# Tuning a Minibinder Against the Methyltransferase RlmH

The target is ribosomal RNA large subunit methyltransferase H (RlmH) from Ruminiclostridium cellulolyticum; the chain used here may be one domain of it. Enzymes of this family methylate a pseudouridine in the RNA of the large ribosomal subunit.

Target sequence: MKITIAAVGKLKEKYLKEAVSEYSKRLSRFTEIEIIEVDDEYAPDSLSVAQESQVKKKEAERLLKRVKQGSYVVLLDLAGEQTTSSGFSAKLENVMLSGNSHITFIIGGSLGLDQSLIKVADYRLCLSKMTYPHQLARVILMEQIYRAFKIIKNETYHK

The binder is a 65-residue minibinder.

Starting binder sequence: QSVISRMIDLYDDVMEEFEGVDDDPIFLKMLIKFLSINGEDVGEESKKKRKKLIKRFKEKLKKLQ

Co-folded model of the target and the binder:
Amino acid sequence: MKITIAAVGKLKEKYLKEAVSEYSKRLSRFTEIEIIEVDDEYAPDSLSVAQESQVKKKEAERLLKRVKQGSYVVLLDLAGEQTTSSGFSAKLENVMLSGNSHITFIIGGSLGLDQSLIKVADYRLCLSKMTYPHQLARVILMEQIYRAFKIIKNETYHK
Amino acid sequence: QSVISRMIDLYDDVMEEFEGVDDDPIFLKMLIKFLSINGEDVGEESKKKRKKLIKRFKEKLKKLQ
């Protein structure tokens, strides 16, 4: 079992990097875990619609180059399905039981998602309908993945 | 209204979606640092809530350690 998190941009602060490192260590007991950071595209505050689309397209191209063919693709998307932690754990378990040995989570940039990412997604996940600081997205996702494995493992051991 | 200010104002609503995440010392340490560096937003009520949240998280972290 392998999980890849492919995200636009580098974490800027040490405390965020440390949180990601600790969740990676916890996850390594359940799955191979890989975190890929692609460069964000420069975007001044005053962009036209066309300029925003070009930024999103370039960031999506960088992400898609890192997505291995045959992985199950989960796109983090505000328009996606919002679930509980138990609902998310059930989804992940079903994906694995369906013969998927590699799951790739995609986190887009601050300007949003190009259509090319939506087209390749096998599942669109909404972590929260409320927006939260982009720098927190990776930490929240990793905690939720860890929680999902704890739920799956506990149910398995009771049987 | 900034993303950070909205997160502070609606923290309990947001964290309800992430069940028990604030019972994890790793996440709690990260939140304390995040709010300590950020959240100097303009609303006076948001500043008060930020201070209360940081205090709450520090007390909770102490109990978990």

The modelled site combines several surfaces. Helical target residues between Tyr15 and Arg26 offer a mostly nonpolar patch edged with charge. A loop from Leu127 to Pro133 leads into a second helical stretch, from Gln135 to Arg147. Gln82, Thr84, Ser85 and the tail around Tyr157 lie at the margins. The binder meets this site with two helices and the loop between them.

Both the structures and the outcomes below come from computation, not from laboratory measurement. Each variant is made from the best design so far and compared with it, and replaces it only if predicted to be better.

## Leu10Asn + Lys33Gln

Leu10, on the binder's first helix, packs against target Met130. Lys33, on the second helix, lies against target Tyr15. This variant makes both side chains polar and uncharged.

The pair is predicted to bind more tightly, and becomes the best design so far. Asn10 makes only slight contact with Met130, while Gln33 keeps its place against Tyr15. Binder Phe18 also loses its packing on target Gln144. The contacts do not explain the gain, and the two substitutions cannot be separated.

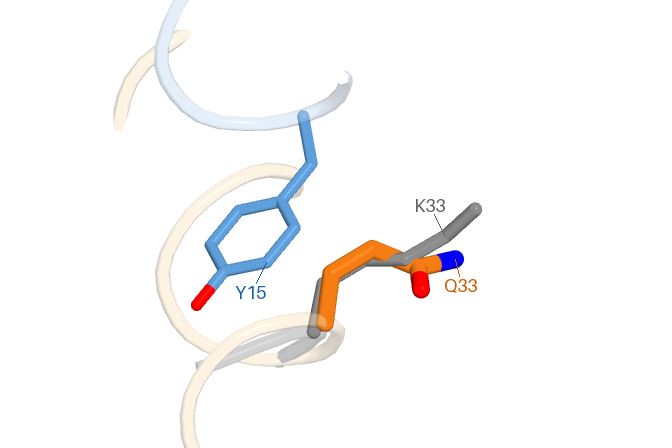
Close-up of Lys33Gln beside target Tyr15, with the old side chain in gray, the new one in orange and the target residue in blue. These views use one predicted model apiece and draw its polar contacts as dashes; the discussion ignores those that don't recur across predictions.

## Glu19Tyr + Ile26Met

Glu19, in the binder's loop, packs on target Thr84 and Ser85 and hydrogen-bonds to Ser85. Ile26, at the second helix, packs among target Ala19, Glu22, Tyr23 and Arg26. The substitutions bring in an aromatic ring and a longer, flexible nonpolar chain.

The variant is computed to be unfavorable, so it is dropped. Tyr19 makes only marginal contact with Ser85 and Arg147, and Met26 no longer packs on target Arg26. Losing the hydrogen bonds of Glu19 may contribute, though either substitution could be responsible.

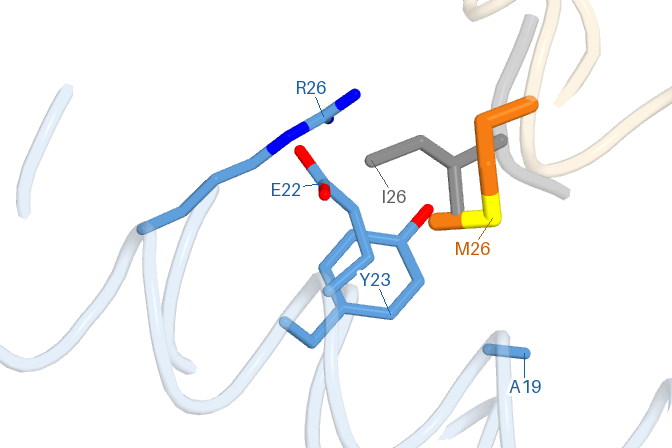
Close-up of Ile26Met with target Ala19, Glu22, Tyr23 and Arg26.

## Val14Ala + Val21Leu

Val14 packs on target Met130 from the first helix, and Val21 packs on target Glu143 from the loop. One side chain shrinks while the other grows.

Predicted binding stays about the same, and the best design so far is kept. Ala14 still touches Met130, and Leu21 adds target Ile140 to its contact with Glu143. Against that, the side chain of binder Glu19 loses its hydrogen bonds to Ser85. These changes may offset one another.

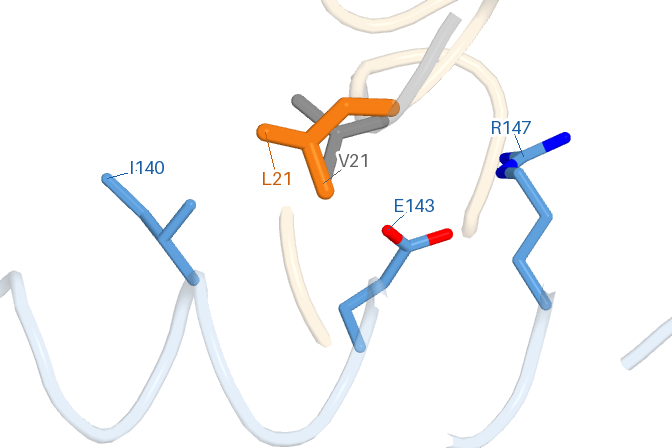
Close-up of Val21Leu with target Ile140, Glu143 and Arg147.

## Met7Phe + Glu17Gln

Met7 packs on target Pro133 and Leu136. Glu17, further along the same helix, hydrogen-bonds to target Gln82 and Ser128 and to the backbone of Lys129. Here the first becomes aromatic and the second loses its charge.

The variant is predicted to stabilize the complex, and it is carried forward. Phe7 keeps both earlier contacts and adds target Tyr132; Gln17 keeps the hydrogen bond to Gln82 and the packing on Ser128, but not its other hydrogen bonds. The larger nonpolar surface of Phe7 is a plausible source of the gain, though the pair was tested only together.

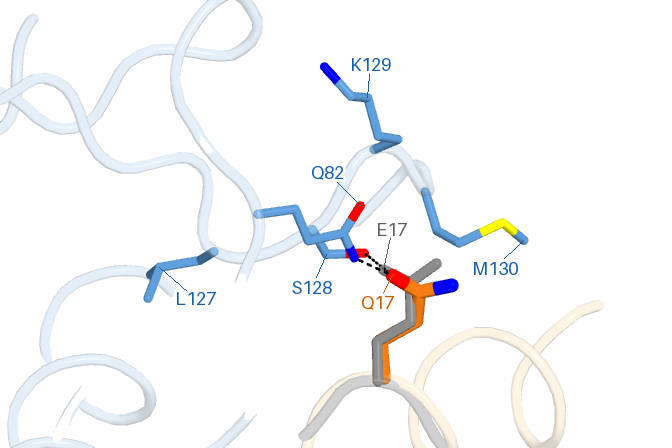
Close-up of Glu17Gln with target Gln82, Leu127, Ser128, Lys129 and Met130.

## Phe18Ile + Met30Trp

Phe18 packs on target Leu127, Ser128, Tyr132 and Ile140. Met30, on the second helix, sits among target Tyr15, Leu16, Ala19, Leu136 and Val139. The variant trades an aromatic for a branched aliphatic at the first position and puts in a much bulkier ring at the second.

It is predicted to bind much more weakly, and the best design so far stands. Ile18 gives up Leu127 and Tyr132, yet Trp30 retains every listed contact of Met30. The contact list therefore does not account for so large a loss.

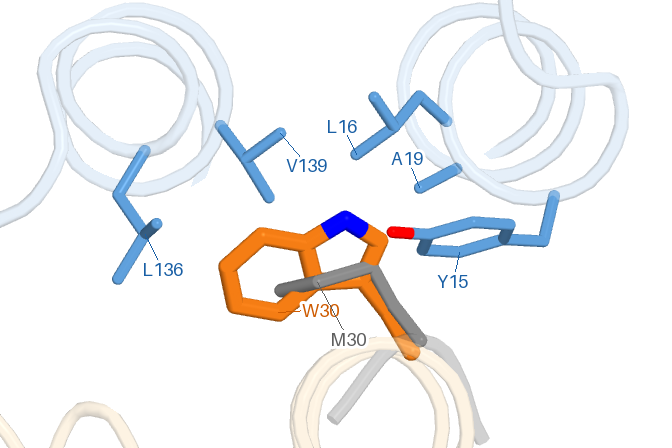
Close-up of Met30Trp with target Tyr15, Leu16, Ala19, Leu136 and Val139.

## Met30Gln + Asn38Asp

Met30 is changed again, this time to a polar side chain. Asn38, in a binder loop after the second helix, hydrogen-bonds to target Tyr15 and becomes acidic.

This combination is computed to be strongly unfavorable and is not kept. The model gives no trustworthy placement for the binder, so new contacts cannot be read. An amide among mostly nonpolar neighbors is a likely problem, but the share due to Asp38 is unknown.

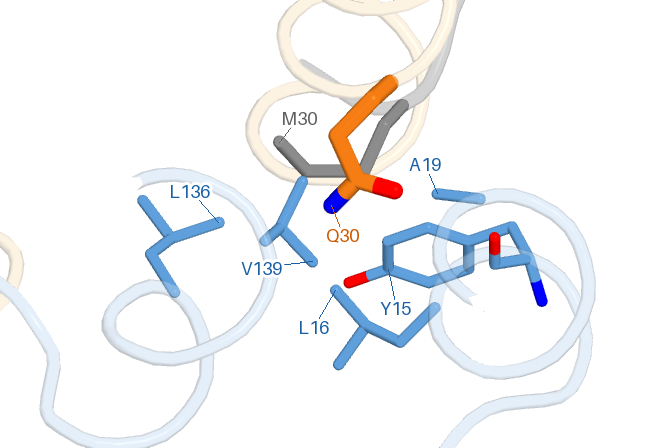
Close-up of Met30Gln with target Tyr15, Leu16, Ala19, Leu136 and Val139.

## Arg6Gln + Gln33Glu

Arg6, on the first helix, packs on target Thr131, and Gln33 lies against target Tyr15. The variant removes a positive charge and adds a negative one.

Predicted binding is essentially unchanged, so the earlier design remains. Gln6 still packs on Thr131 and gains a hydrogen bond to it; Glu33 still packs on Tyr15. Because both main contacts survive, a neutral result is unsurprising.

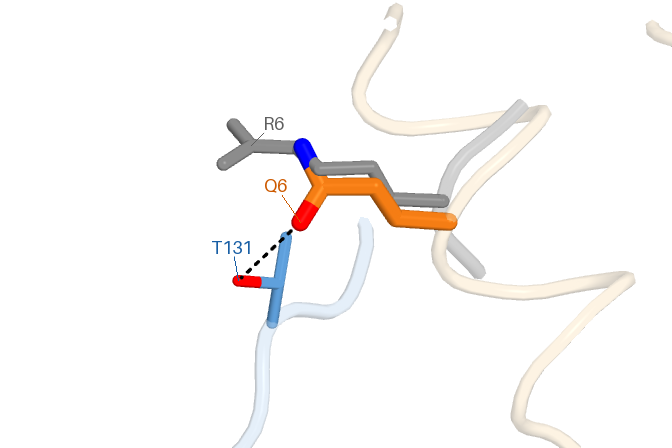
Close-up of Arg6Gln with target Thr131.

## Phe27Arg + Phe34Met

Two aromatics on the second helix change together. Phe27 packs on target Val139 and Ile140, while Phe34 packs on target Tyr15, Pro133 and Leu136. One becomes a long cation, the other a flexible nonpolar chain.

The variant is predicted to destabilize the complex severely, and is set aside. No dependable binding arrangement emerges. Placing a charge where Phe27 met two aliphatic residues may be costly, but this pair does not isolate that effect from the loss of Phe34.

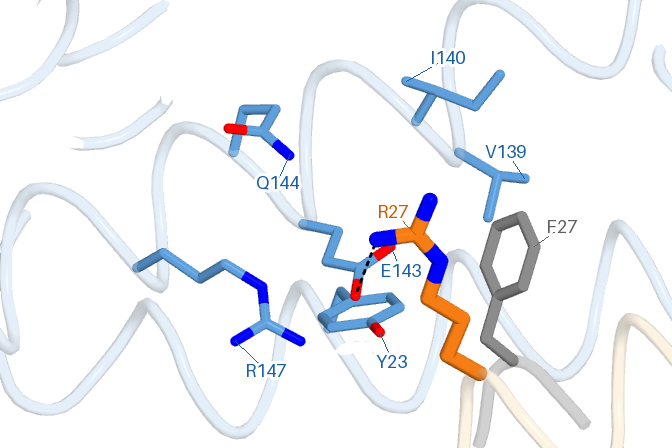
Close-up of Phe27Arg with target Tyr23, Val139, Ile140, Glu143, Gln144 and Arg147.

## Phe18Leu + Gln33Tyr

Phe18 now becomes leucine, smaller but still nonpolar. At the other position, Gln33 becomes an aromatic facing target Tyr15.

The pair is computed to be neutral, and the best design so far does not change. Leu18 keeps Leu127, Ile140 and the hydrogen bond from its backbone to Gln144, while giving up Ser128 and Tyr132. Tyr33 still packs on Tyr15. Leucine may preserve enough nonpolar contact here, although a compensating effect from Tyr33 is possible.

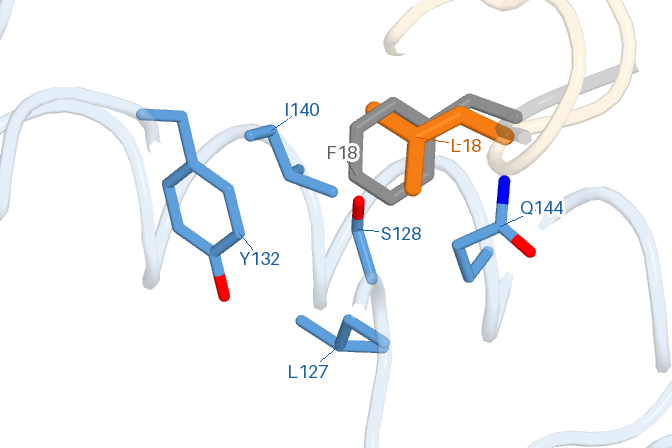
Close-up of Phe18Leu with target Leu127, Ser128, Tyr132, Ile140 and Gln144.

## Phe7Leu + Phe34Asp

Phe7 packs on target Tyr132, Pro133 and Leu136; Phe34 covers Tyr15 together with the same Pro133 and Leu136. The first is cut back to leucine, the second replaced by an acid.

The result is predicted to bind far more weakly, and is rejected. Leu7 keeps only Pro133. Asp34 forms a hydrogen bond to Tyr15 and still packs on it, but loses Pro133 and Leu136. The lost nonpolar contact probably outweighs the new hydrogen bond.

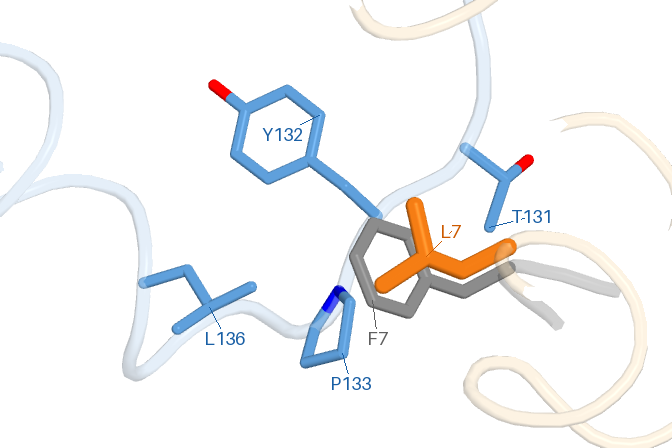
Close-up of Phe7Leu with target Thr131, Tyr132, Pro133 and Leu136.

## Glu19Lys + Val21Pro

Both substitutions fall in the binder's loop. Glu19 contacts target Thr84 and Ser85, with its backbone also hydrogen-bonded to Arg147; Val21 packs on target Glu143. The first site reverses its charge, and the second takes on a rigid proline.

No clear change in binding is predicted, so neither substitution is adopted. The backbone of Lys19 now hydrogen-bonds to Ser85, while the other listed contacts of Glu19 disappear. Pro21 still packs on Glu143. The loop seems tolerant of this pair, though the contacts do not show why.

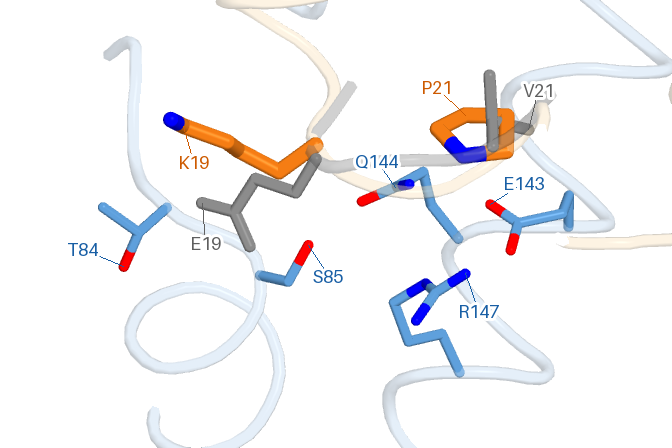
Close-up of Glu19Lys and Val21Pro with target Thr84, Ser85, Glu143, Gln144 and Arg147.

## Phe34Val + Ile37Leu

Phe34 packs on target Tyr15, Pro133 and Leu136, and Ile37, one turn later, also packs on Tyr15. Both replacements are aliphatic.

The variant is computed to be unfavorable, and the previous design is retained. Val34 reaches only Tyr15, Leu37 keeps its contact there, and binder Met30 loses its own packing on Tyr15. The smaller size of Val34 is the likelier cause, since the contact made by Leu37 is unchanged.

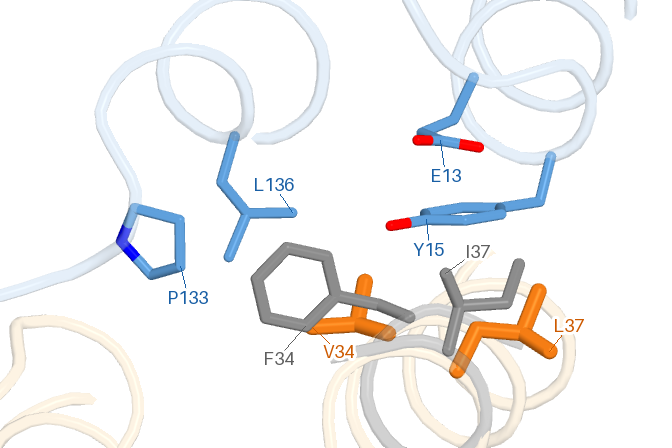
Close-up of Phe34Val and Ile37Leu with target Glu13, Tyr15, Pro133 and Leu136.

## Phe18Lys + Ile26Ser

Phe18 packs on the target's Leu127 region and Ile140, while Ile26 packs on target Ala19, Glu22, Tyr23 and Arg26. A cation and a small polar residue take their places.

This pair is predicted to destabilize the complex by a wide margin, and goes no further. Neither new side chain holds a lasting contact, and the binder shifts on the target. Replacing two nonpolar anchors with polar groups probably weakens the hold on both surfaces.

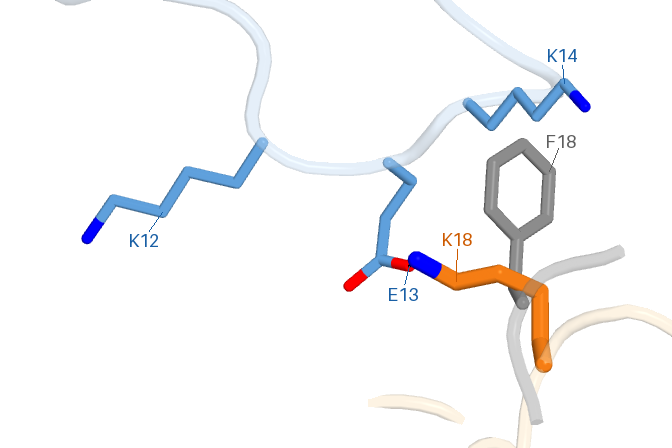
Close-up of Phe18Lys, with the old binder laid onto the new pose, near target Lys12, Glu13 and Lys14.

## Asp13Tyr + Met30Glu

Asp13, on the first helix, only grazes target Met130. Met30 fills the patch formed by target Tyr15, Leu16, Ala19, Leu136 and Val139. The new residues are an aromatic and an acid.

Predicted binding is much weaker, and the best design so far is untouched. The computed binder has no reliable position, so its contacts cannot be interpreted. A negative charge poorly matches the nonpolar patch around Met30, which may explain much of the loss; the effect of Tyr13 stays unresolved.

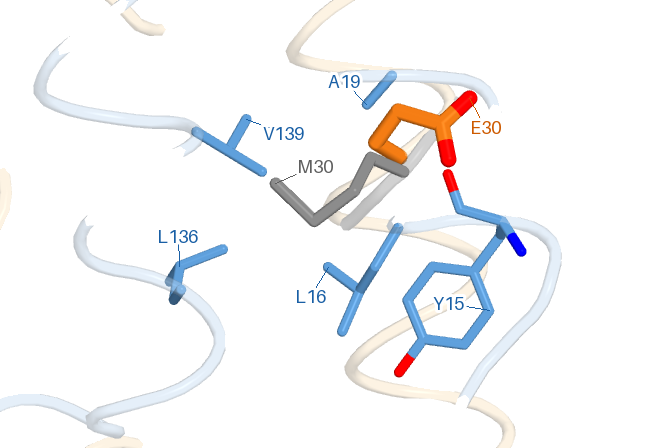
Close-up of Met30Glu with target Tyr15, Leu16, Ala19, Leu136 and Val139.

## Asp24Val + Asn38Asp

Asp24, in the binder's loop, forms a salt bridge with target Arg26 and hydrogen bonds to target Tyr23 and Tyr157, though its charge also lies near that of Glu143. Asn38 hydrogen-bonds to target Tyr15. One acid is removed and another introduced.

The variant is computed to be highly unfavorable, and is discarded. Val24 packs only on Tyr157, and Asp38 has no stable contact. Loss of the salt bridge and hydrogen bonds of Asp24 is a reasonable explanation, but Asp38 may share the blame.

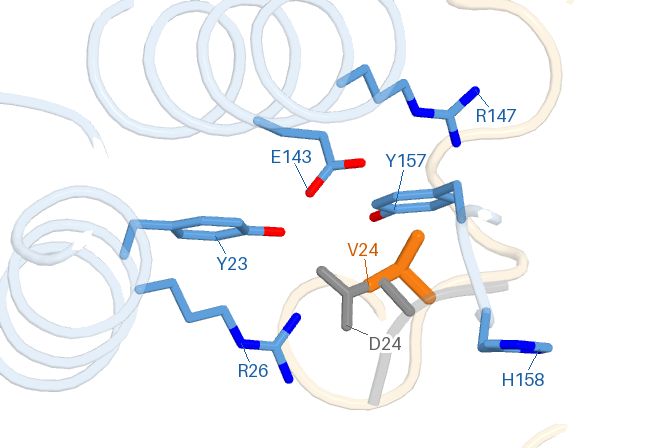
Close-up of Asp24Val with target Tyr23, Arg26, Glu143, Arg147, Tyr157 and His158.

## Phe7Asp + Ile26Val

Phe7 sits against target Tyr132, Pro133 and Leu136, and Ile26 against Ala19, Glu22, Tyr23 and Arg26. The first becomes acidic; the second is trimmed slightly.

Together they are predicted to bind far more weakly, so the starting point for the next variant is the same. Asp7 makes no lasting contact, whereas Val26 loses only target Arg26. Binder Asp23 gains a salt bridge with target Arg147, without rescuing the design. A charge in place of Phe7 is the likelier cause.

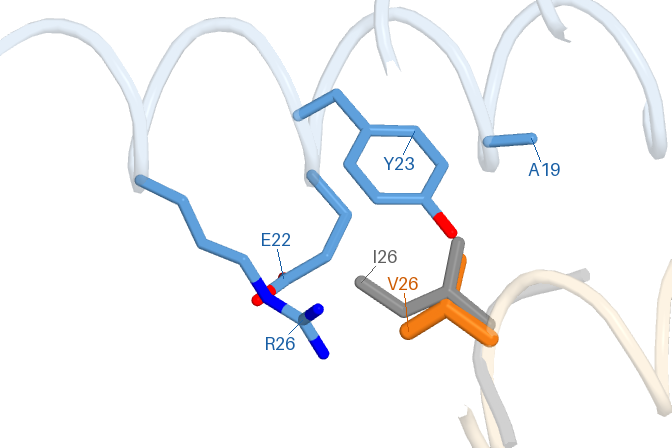
Close-up of Ile26Val with target Ala19, Glu22, Tyr23 and Arg26.

## Gln33Arg + Phe34Tyr

Gln33 packs on target Tyr15, and its neighbor Phe34 packs on Tyr15, Pro133 and Leu136. The variant brings in a positive charge beside a tyrosine, which keeps the aromatic ring but adds a hydroxyl.

The computed effect is close to nil, and the best design so far is kept. Both new side chains retain all the listed contacts of the old ones. Preserving the aromatic ring at position 34 probably helps.

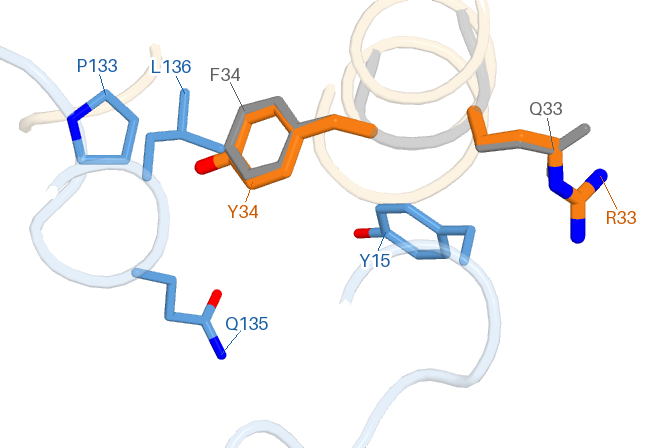
Close-up of Phe34Tyr and Gln33Arg with target Tyr15, Pro133, Gln135 and Leu136.

## Val14Ile + Val21Ala

Val14 packs on target Met130, and Val21 packs on target Glu143. The helix residue gains bulk while the loop residue loses it.

This variant is predicted to bind more tightly, and takes over as the best design so far. Ile14 and Ala21 keep the contacts of their predecessors. Binder Asp13 now packs on Met130 and Phe27 on Glu143, while Asn38 loses its hydrogen bond to Tyr15. The extra nonpolar bulk of Ile14 may help, but the pair leaves its share uncertain.

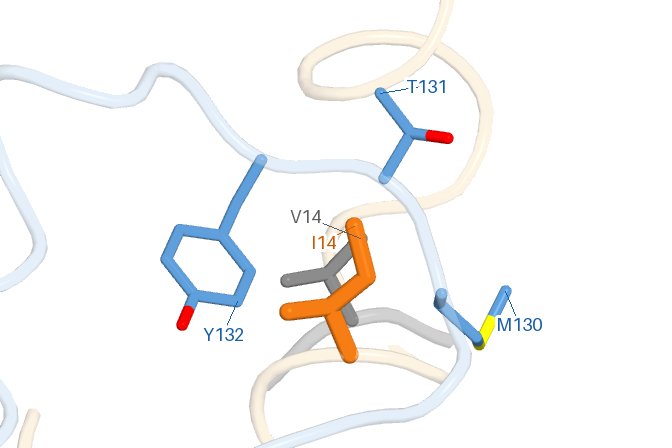
Close-up of Val14Ile with target Met130, Thr131 and Tyr132.

## The resulting design

The last variant is the overall best. It combines Met7Phe, Leu10Asn, Val14Ile, Glu17Gln, Val21Ala and Lys33Gln, and is predicted to bind far more tightly than the starting design, with a confidently modelled interface. Whether it binds in reality is unknown.

Final binder sequence: QSVISRFIDNYDDIMEQFEGADDDPIFLKMLIQFLSINGEDVGEESKKKRKKLIKRFKEKLKKLQ

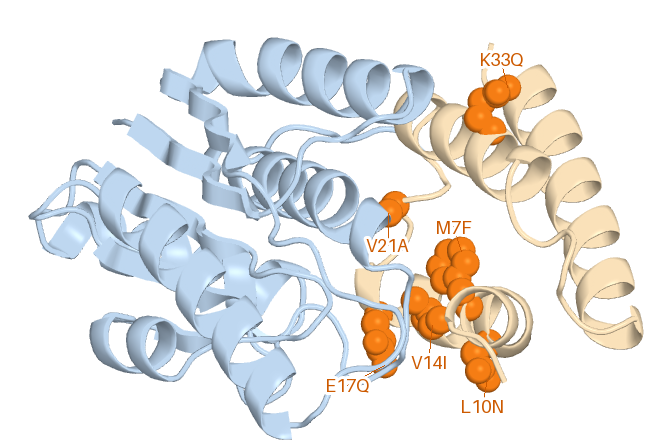
The whole final complex, with the target in pale blue, the binder in pale orange and side chains that differ from the start as orange spheres.

## What this target wants from a binder

The predictions favor a nonpolar core spread over both binder helices. Position 30 faces target Tyr15, Leu16, Ala19, Leu136 and Val139, and methionine is the best residue tried: tryptophan, glutamine and glutamate all appear in strongly unfavorable pairs. Position 34 favors an aromatic ring over Tyr15, Pro133 and Leu136. Tyrosine is tolerated there, whereas valine, methionine and aspartate occur in losing pairs. Phenylalanine is likewise favored at position 7, and isoleucine at position 26, although their partners blur the evidence.

Position 18 calls for a nonpolar side chain, with leucine an apparent alternative to phenylalanine; lysine there coincides with a shifted binder. Phe27 is best left nonpolar, on the evidence of a single pair. Asp24 is worth keeping for its salt bridge to target Arg26, with the caution that its only replacement came alongside Asn38Asp.

The margins look more forgiving. Position 33 accepts glutamine, glutamate, tyrosine or arginine against Tyr15 with little predicted difference, and loop position 21 accepts several small or nonpolar residues. The main thing to avoid is placing charge or strong polarity in the nonpolar core. Contacts alone are an incomplete guide, and since every variant here changes two positions, single substitutions would be the natural way to test these lessons.